# Side-chain replacements in a minibinder for an Arm DNA-binding domain

The starting design is a 90-residue helical minibinder against an Arm DNA-binding domain-containing protein from Pseudomonadota.

Target: MRLTDIAVKNAKPSEKPTKISDGKGLYLLVHPNGSKYWQAAYRFDGKQKVYSIGTYPAVSLAEARTSLLEMKSLLASGIDPLQQKRL

Starting design: DDDFEDELPDRLFLIKAVAMSVTQRLIAEGLAGAEGPGARRAARRAYELIRRAARENGLSEDEVEQVIDNVILMAGLPPAEVWRVYDAAQ

Predicted complex (target, then binder):
Amino acid sequence: MRLTDIAVKNAKPSEKPTKISDGKGLYLLVHPNGSKYWQAAYRFDGKQKVYSIGTYPAVSLAEARTSLLEMKSLLASGIDPLQQKRL
Amino acid sequence: DDDFEDELPDRLFLIKAVAMSVTQRLIAEGLAGAEGPGARRAARRAYELIRRAARENGLSEDEVEQVIDNVILMAGLPPAEVWRVYDAAQ
Repeated sequence: MRLTDIAVKNAKPSEKPTKISDGKGLYLLVHPNGSKYWQAAYRFDGKQKVYSIGTYPAVSLAEARTSLLEMKSLLASGIDPLQQKRL
Repeated sequence: DDDFEDELPDRLFLIKAVAMSVTQRLIAEGLAGAEGPGARRAARRAYELIRRAARENGLSEDEVEQVIDNVILMAGLPPAEVWRVYDAAQ
């Protein structure tokens, strides 16, 4: 089940950090203080990793999905997105 | 193919938890969002905190890099400054 713009806006913090999946490895991490972060889980070189995309609302849901696709394009090319981001 | 359900997710959860803990400490020390001359100081402090957390949690170097990536985002730190500190320590 994919997120909507309204669901992202209205996501409420709880006592512990929570994640809300958009699918395909993209999720919204909601910190107890109310901060919202876009992250993507991916696999590279046999290891599962976490890639940071940006913060909501500076990065919209649509922009986070675009960033996920760009990350996956790098993976398809055999490039670790985390290392590419550092360049 | 991109199904992550057969992974060992507790390492990813640990990376996220460490990054959030370091970020909260940086906020408490007034270093989040640092710019200009303060950015270098904040980057050095962030790295010290990350290395301490890495030792306490048995993080690999790959995991440390993931923590750094997330702390930069969460604490609003300049990426070039933080990576320069990390790279210089290698």

In the binder's first helix, L12 and K16 rest on target V50, and M20 on target P17 and H31. In its third, Q66 and D69 hydrogen-bond to the target backbone at V50 and S52, while L73 and M74 cover target Y37. Binder D62, E65, D69 and D87 form salt bridges.

Every structure and binding outcome here comes from computation, not measurement. Each mutant alters the best design so far, initially this one.

## Mutant 1

Do E7->D and D62->N improve or worsen binding?

Prediction: They improve it, and both are kept. Binder N62 trades a salt bridge with target K47 for packing there and a hydrogen bond to K49. Binder D7 only grazes target K19. Neither replacement is tested alone.

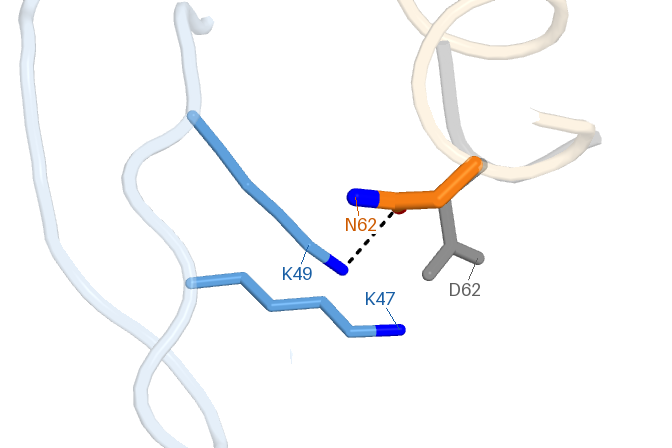
D62->N beside target K47 and K49, with the old side chain gray, the new orange and target residues blue. Each close-up shows one of several predicted models, with close polar atoms joined by dashes; the text counts only contacts that most of the models share.

## Mutant 2

With E5->R, N62->V and D87->E, is the binder stronger or weaker?

Prediction: Weaker, with no reliable placement on the target. Valine cannot make N62's side-chain hydrogen bond to target K49, and arginine brings positive charge near target K24. Either might contribute.

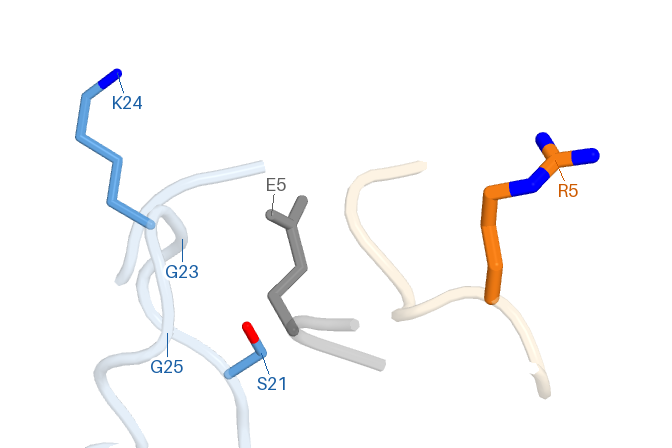
E5->R overlaid on the earlier pose, near target K24 and G25.

## Mutant 3

Do E5->D and K16->M damage the interface?

Prediction: No, binding likely holds, but the pair is not kept. Binder D5 gains a backbone hydrogen bond to target Y27, and position 16 exchanges target Y27 for Q39 and V50. Losses at binder D69 and L73 may offset this.

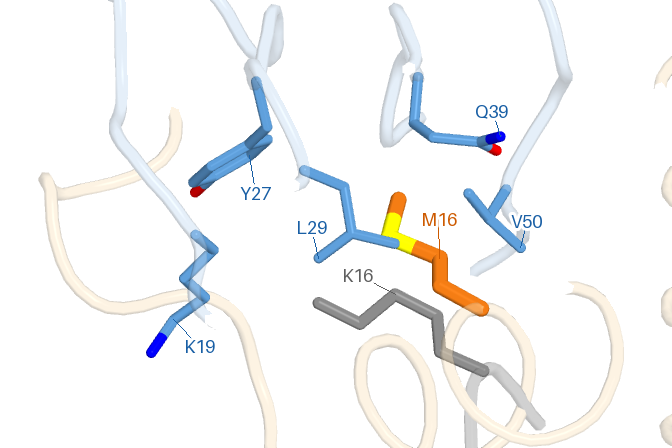
K16->M among target Y27, L29, Q39 and V50.

## Mutant 4

Would E5->Q, M20->Y, L73->A and Y86->V tighten or loosen the grip?

Prediction: Loosen it greatly, leaving no dependable pose. Alanine is probably too short to replace L73 against target Y37 and S52, while tyrosine may crowd M20's site at target P17, L29 and H31.

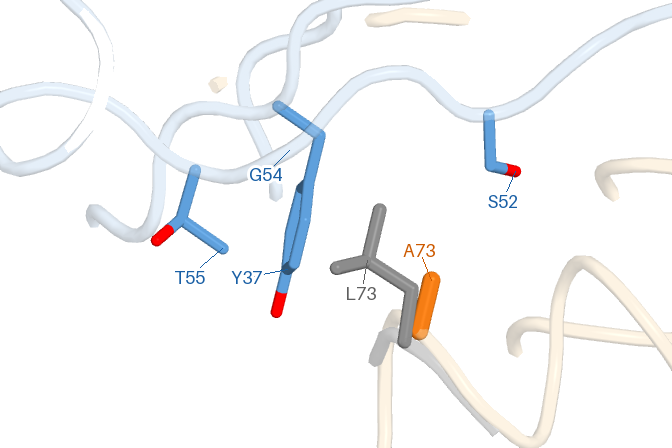
L73->A overlaid on the earlier pose, by target Y37, S52, G54 and T55.

## Mutant 5

Do F4->L, K16->R, M20->F and D87->E hurt or help binding?

Prediction: They hurt, and the binder's position becomes uncertain. Binder F4 loses the ring that lies on target G25 and A41, and a rigid ring again replaces flexible M20. The individual effects cannot be separated.

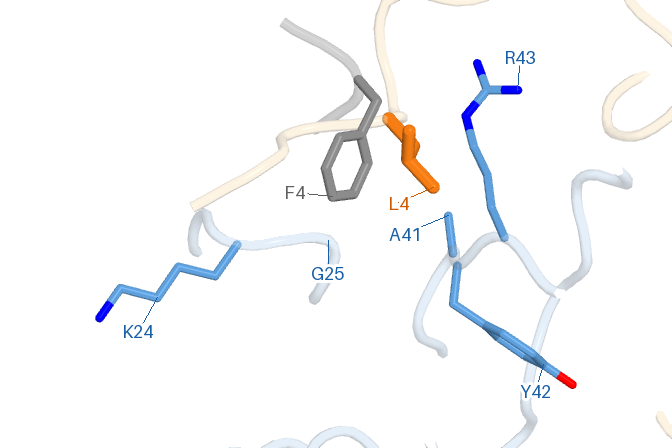
F4->L near target G25, A41, Y42 and R43.

## Mutant 6

Is binding improved or worsened by E5->D, K16->M, N62->D and Q66->R?

Prediction: Greatly improved, and all four are kept. The binder shifts: D5 hydrogen-bonds to target K24 and Y27, F4 gains target Y27 and Q48, and M16 spreads across the strands.

The first two replacements were neutral in mutant 3, so the gain needs one or both of the others. Local contacts do not explain why, since D62 scarcely reaches target K47 and R66 sits near the like charges of target K49 and R86.

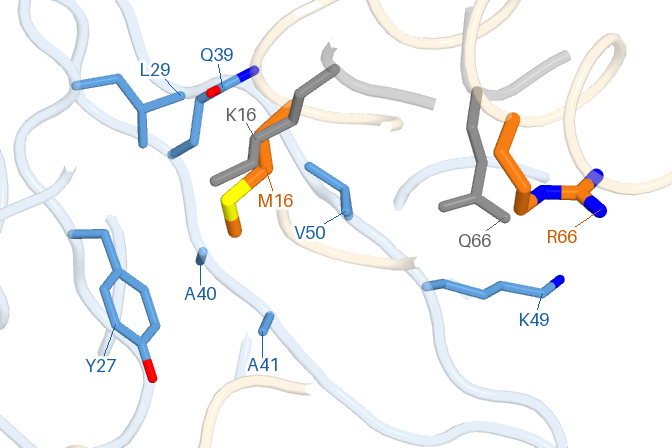
K16->M and Q66->R with target Y27, L29, Q39, A41, K49 and V50.

## Mutant 7

Would F4->V, M20->L, L73->R and P79->E make a stronger or weaker binder?

Prediction: Much weaker, with no trustworthy pose. Valine shrinks F4's broad contact surface, branched leucine may fit poorly between target P17, H31 and Y37, and R73 could repel target K85.

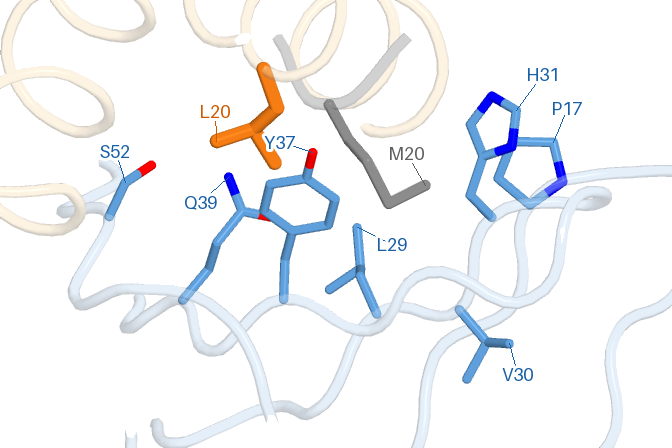
M20->L overlaid on the earlier pose, among target P17, L29, H31 and Y37.

## Mutant 8

Is the interface damaged by D5->F, L8->Y, P9->M and A17->S?

Prediction: Yes, binding likely suffers badly, and no clear pose emerges. Binder D5 hydrogen-bonds to target K24 and Y27, and L8 lies against target K19 and Y27. Two new rings may disrupt this loop's fit.

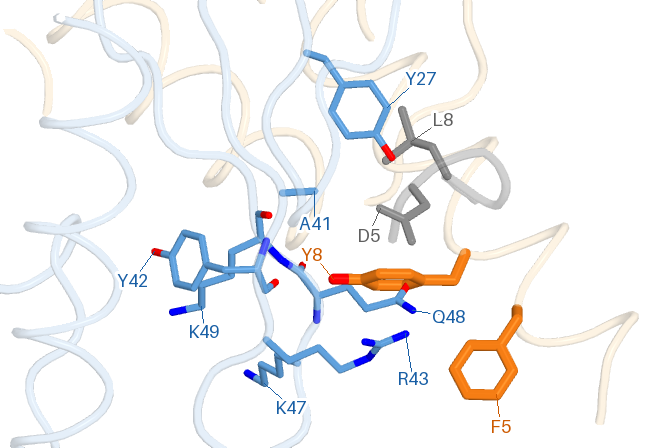
D5->F and L8->Y overlaid on the earlier pose, near target Y27, R43 and Q48.

## Mutant 9

Do L12->F and I27->R tighten or loosen the hold on the target?

Prediction: They loosen it sharply, leaving the placement unresolved. Phenylalanine may be too bulky for L12's seat on target Q48, K49 and V50. Binder I27 only brushes target Y37, but arginine could disturb the binder's own packing.

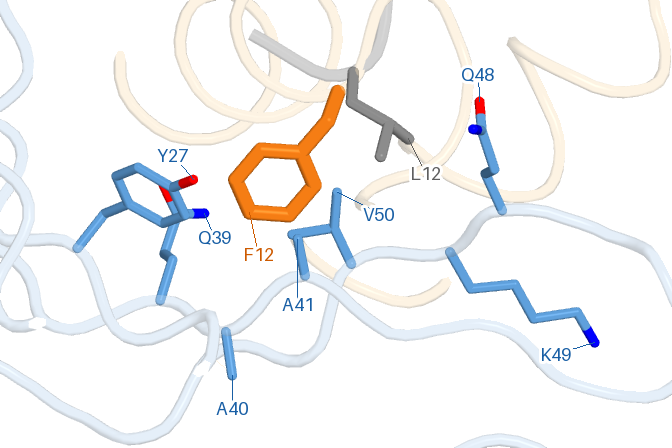
L12->F overlaid on the earlier pose, beside target Q48, K49 and V50.

## Mutant 10

Is binding hurt or helped by D3->M, F13->E and Q24->L?

Prediction: Badly hurt, with no convincing pose. Glutamate puts a charge where F13 covers target T18, K19 and L29. Leucine cannot reproduce Q24's hydrogen bonds to target N33, S35 and Y37. Both are plausible causes.

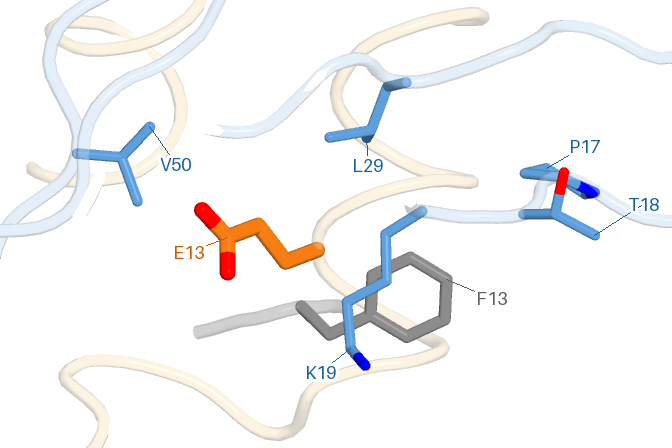
F13->E overlaid on the earlier pose, near target T18, K19 and L29.

## Mutant 11

Will D1->W, F4->Q and D69->Q improve or worsen binding?

Prediction: Worsen it greatly. Binder Q4 keeps none of F4's packing on target Y27, A41, Y42, R43 and Q48. Binder W1 finds no lasting partner, and Q69 still touches target L82, so the lost ring is the likeliest cause.

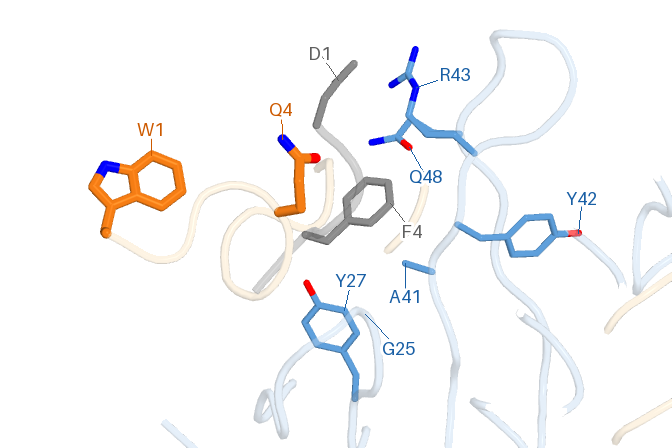
F4->Q and D1->W with target Y27, A41, Y42, R43 and Q48.

## Mutant 12

After M16->A, E35->S and R66->Q, is the binder stronger or weaker?

Prediction: Stronger, and all three are kept. Binder Q66 removes the charge near target K49 and R86 and hydrogen-bonds to the target backbone at Q48 and V50. That may outweigh the packing lost by A16, which retains only target Q39. Binder position 35 stays outside the interface.

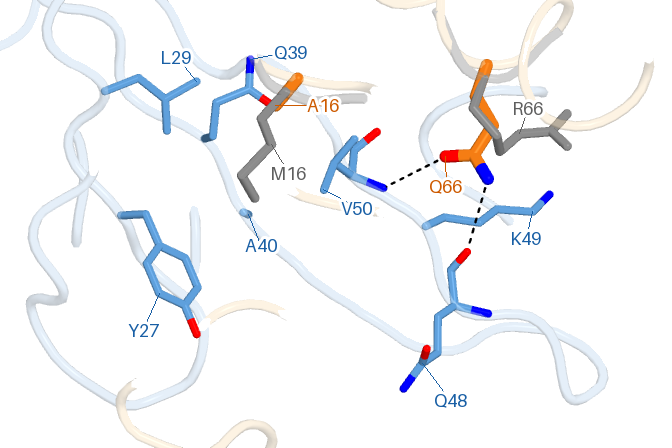
M16->A and R66->Q near target Q39, Q48, K49 and V50.

## Mutant 13

Would Q24->D and S35->E damage the interface?

Prediction: No, binding likely stays about the same, and neither is kept. Binder D24 preserves the hydrogen bonds to target N33, S35 and Y37, suggesting that a shorter polar group suffices. Binder E35 makes no stable contact.

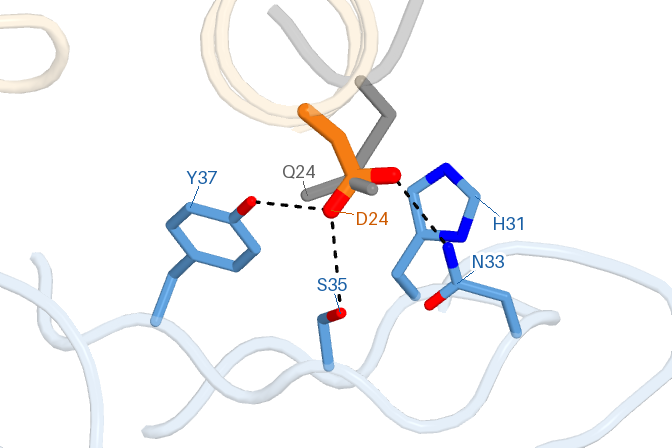
Q24->D beside target H31, N33, S35 and Y37.

## Mutant 14

Will L8->N and D62->N tighten or loosen the grip?

Prediction: Loosen it considerably. The binder shifts, N8 gives up L8's packing on target K19 and Y27, and binder D5 loses its hydrogen bond. Binder N62 touches target K49 and was part of mutant 1's gain, so suspicion falls mainly on losing leucine.

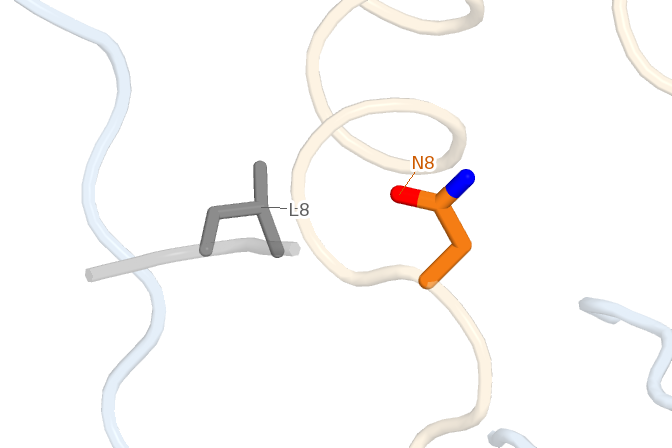
L8->N with the old binder overlaid on the new pose, and no target residue close enough to draw.

## Mutant 15

Would F4->G, D6->N, L12->I and S21->A hurt or help?

Prediction: Hurt, severely. The pose moves, binder G4 loses all of F4's contacts, and I12 holds only target V50. Binder D5 and L8 also leave target Y27. New salt bridges from binder D62 and E65 apparently cannot compensate.

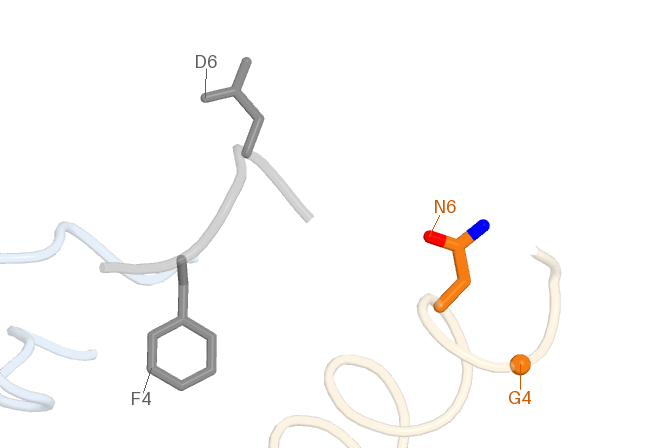
F4->G and D6->N with the old binder overlaid on the new pose, and no target residue within drawing range.

## Mutant 16

Do D1->Y, P9->Y, A16->V and M74->Y improve or worsen binding?

Prediction: They worsen it greatly, and no reliable pose remains. Tyrosine may not fit where flexible M74 meets target Y37, Q39 and S52, though any of the four enlargements could contribute.

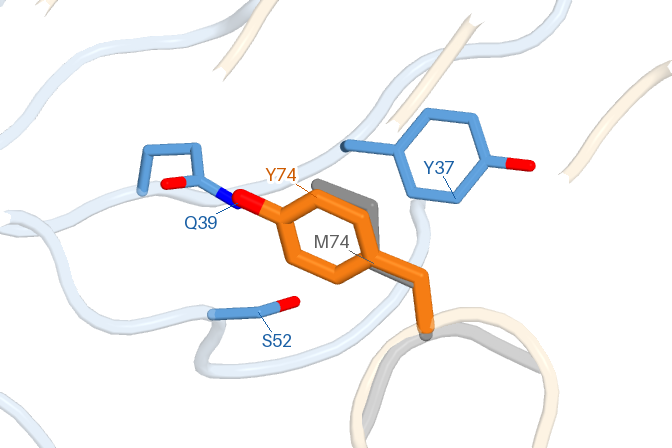
M74->Y overlaid on the earlier pose, against target Y37, Q39 and S52.

## The resulting design

Mutant 12 is the best overall, with a confidently modelled interface and far better predicted binding than the start. Its net replacements are E5->D, E7->D, K16->A and E35->S, since positions 62 and 66 have returned to their original residues.

Final design: DDDFDDDLPDRLFLIAAVAMSVTQRLIAEGLAGASGPGARRAARRAYELIRRAARENGLSEDEVEQVIDNVILMAGLPPAEVWRVYDAAQ

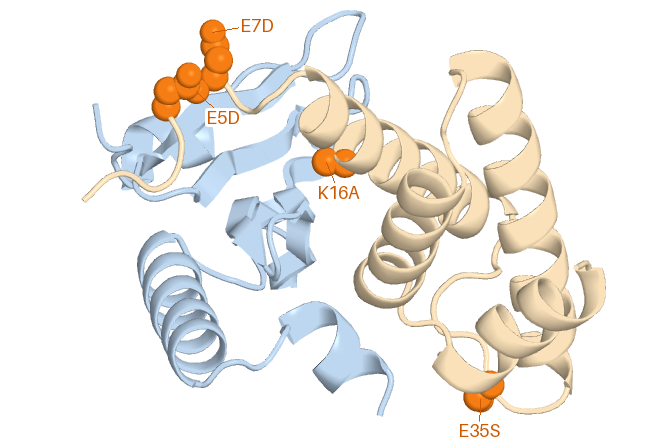
The final complex, with the target pale blue, the binder pale orange and side chains differing from the start as orange spheres.

## What this target wants

The predictions favor hydrophobic coverage of the target's strands. In the binder's opening loop, that means aromatic F4 against target A41, Y42, R43 and Q48, and L8 against target K19 and Y27. Along the helices, they favor keeping L12 on target Q48 to V50, F13 on target P17 to K19, flexible M20 and M74 around target Y37, and L73 beside target Y51 and S52. Binder position 16 tolerates alanine or methionine.

Polar groups complete the modelled fit. Glutamine or aspartate at binder position 24 hydrogen-bonds to target N33, S35 and Y37. Binder Q66 and N70 engage the exposed target backbone from Q48 to S52, and D69 pairs with target R86.

The predictions disfavor shrinking F4, making L8 or F13 polar, removing hydrogen bonding at position 24, and introducing rings at 12, 20 or 74. Because every mutant combines replacements, these position-specific preferences remain inferences.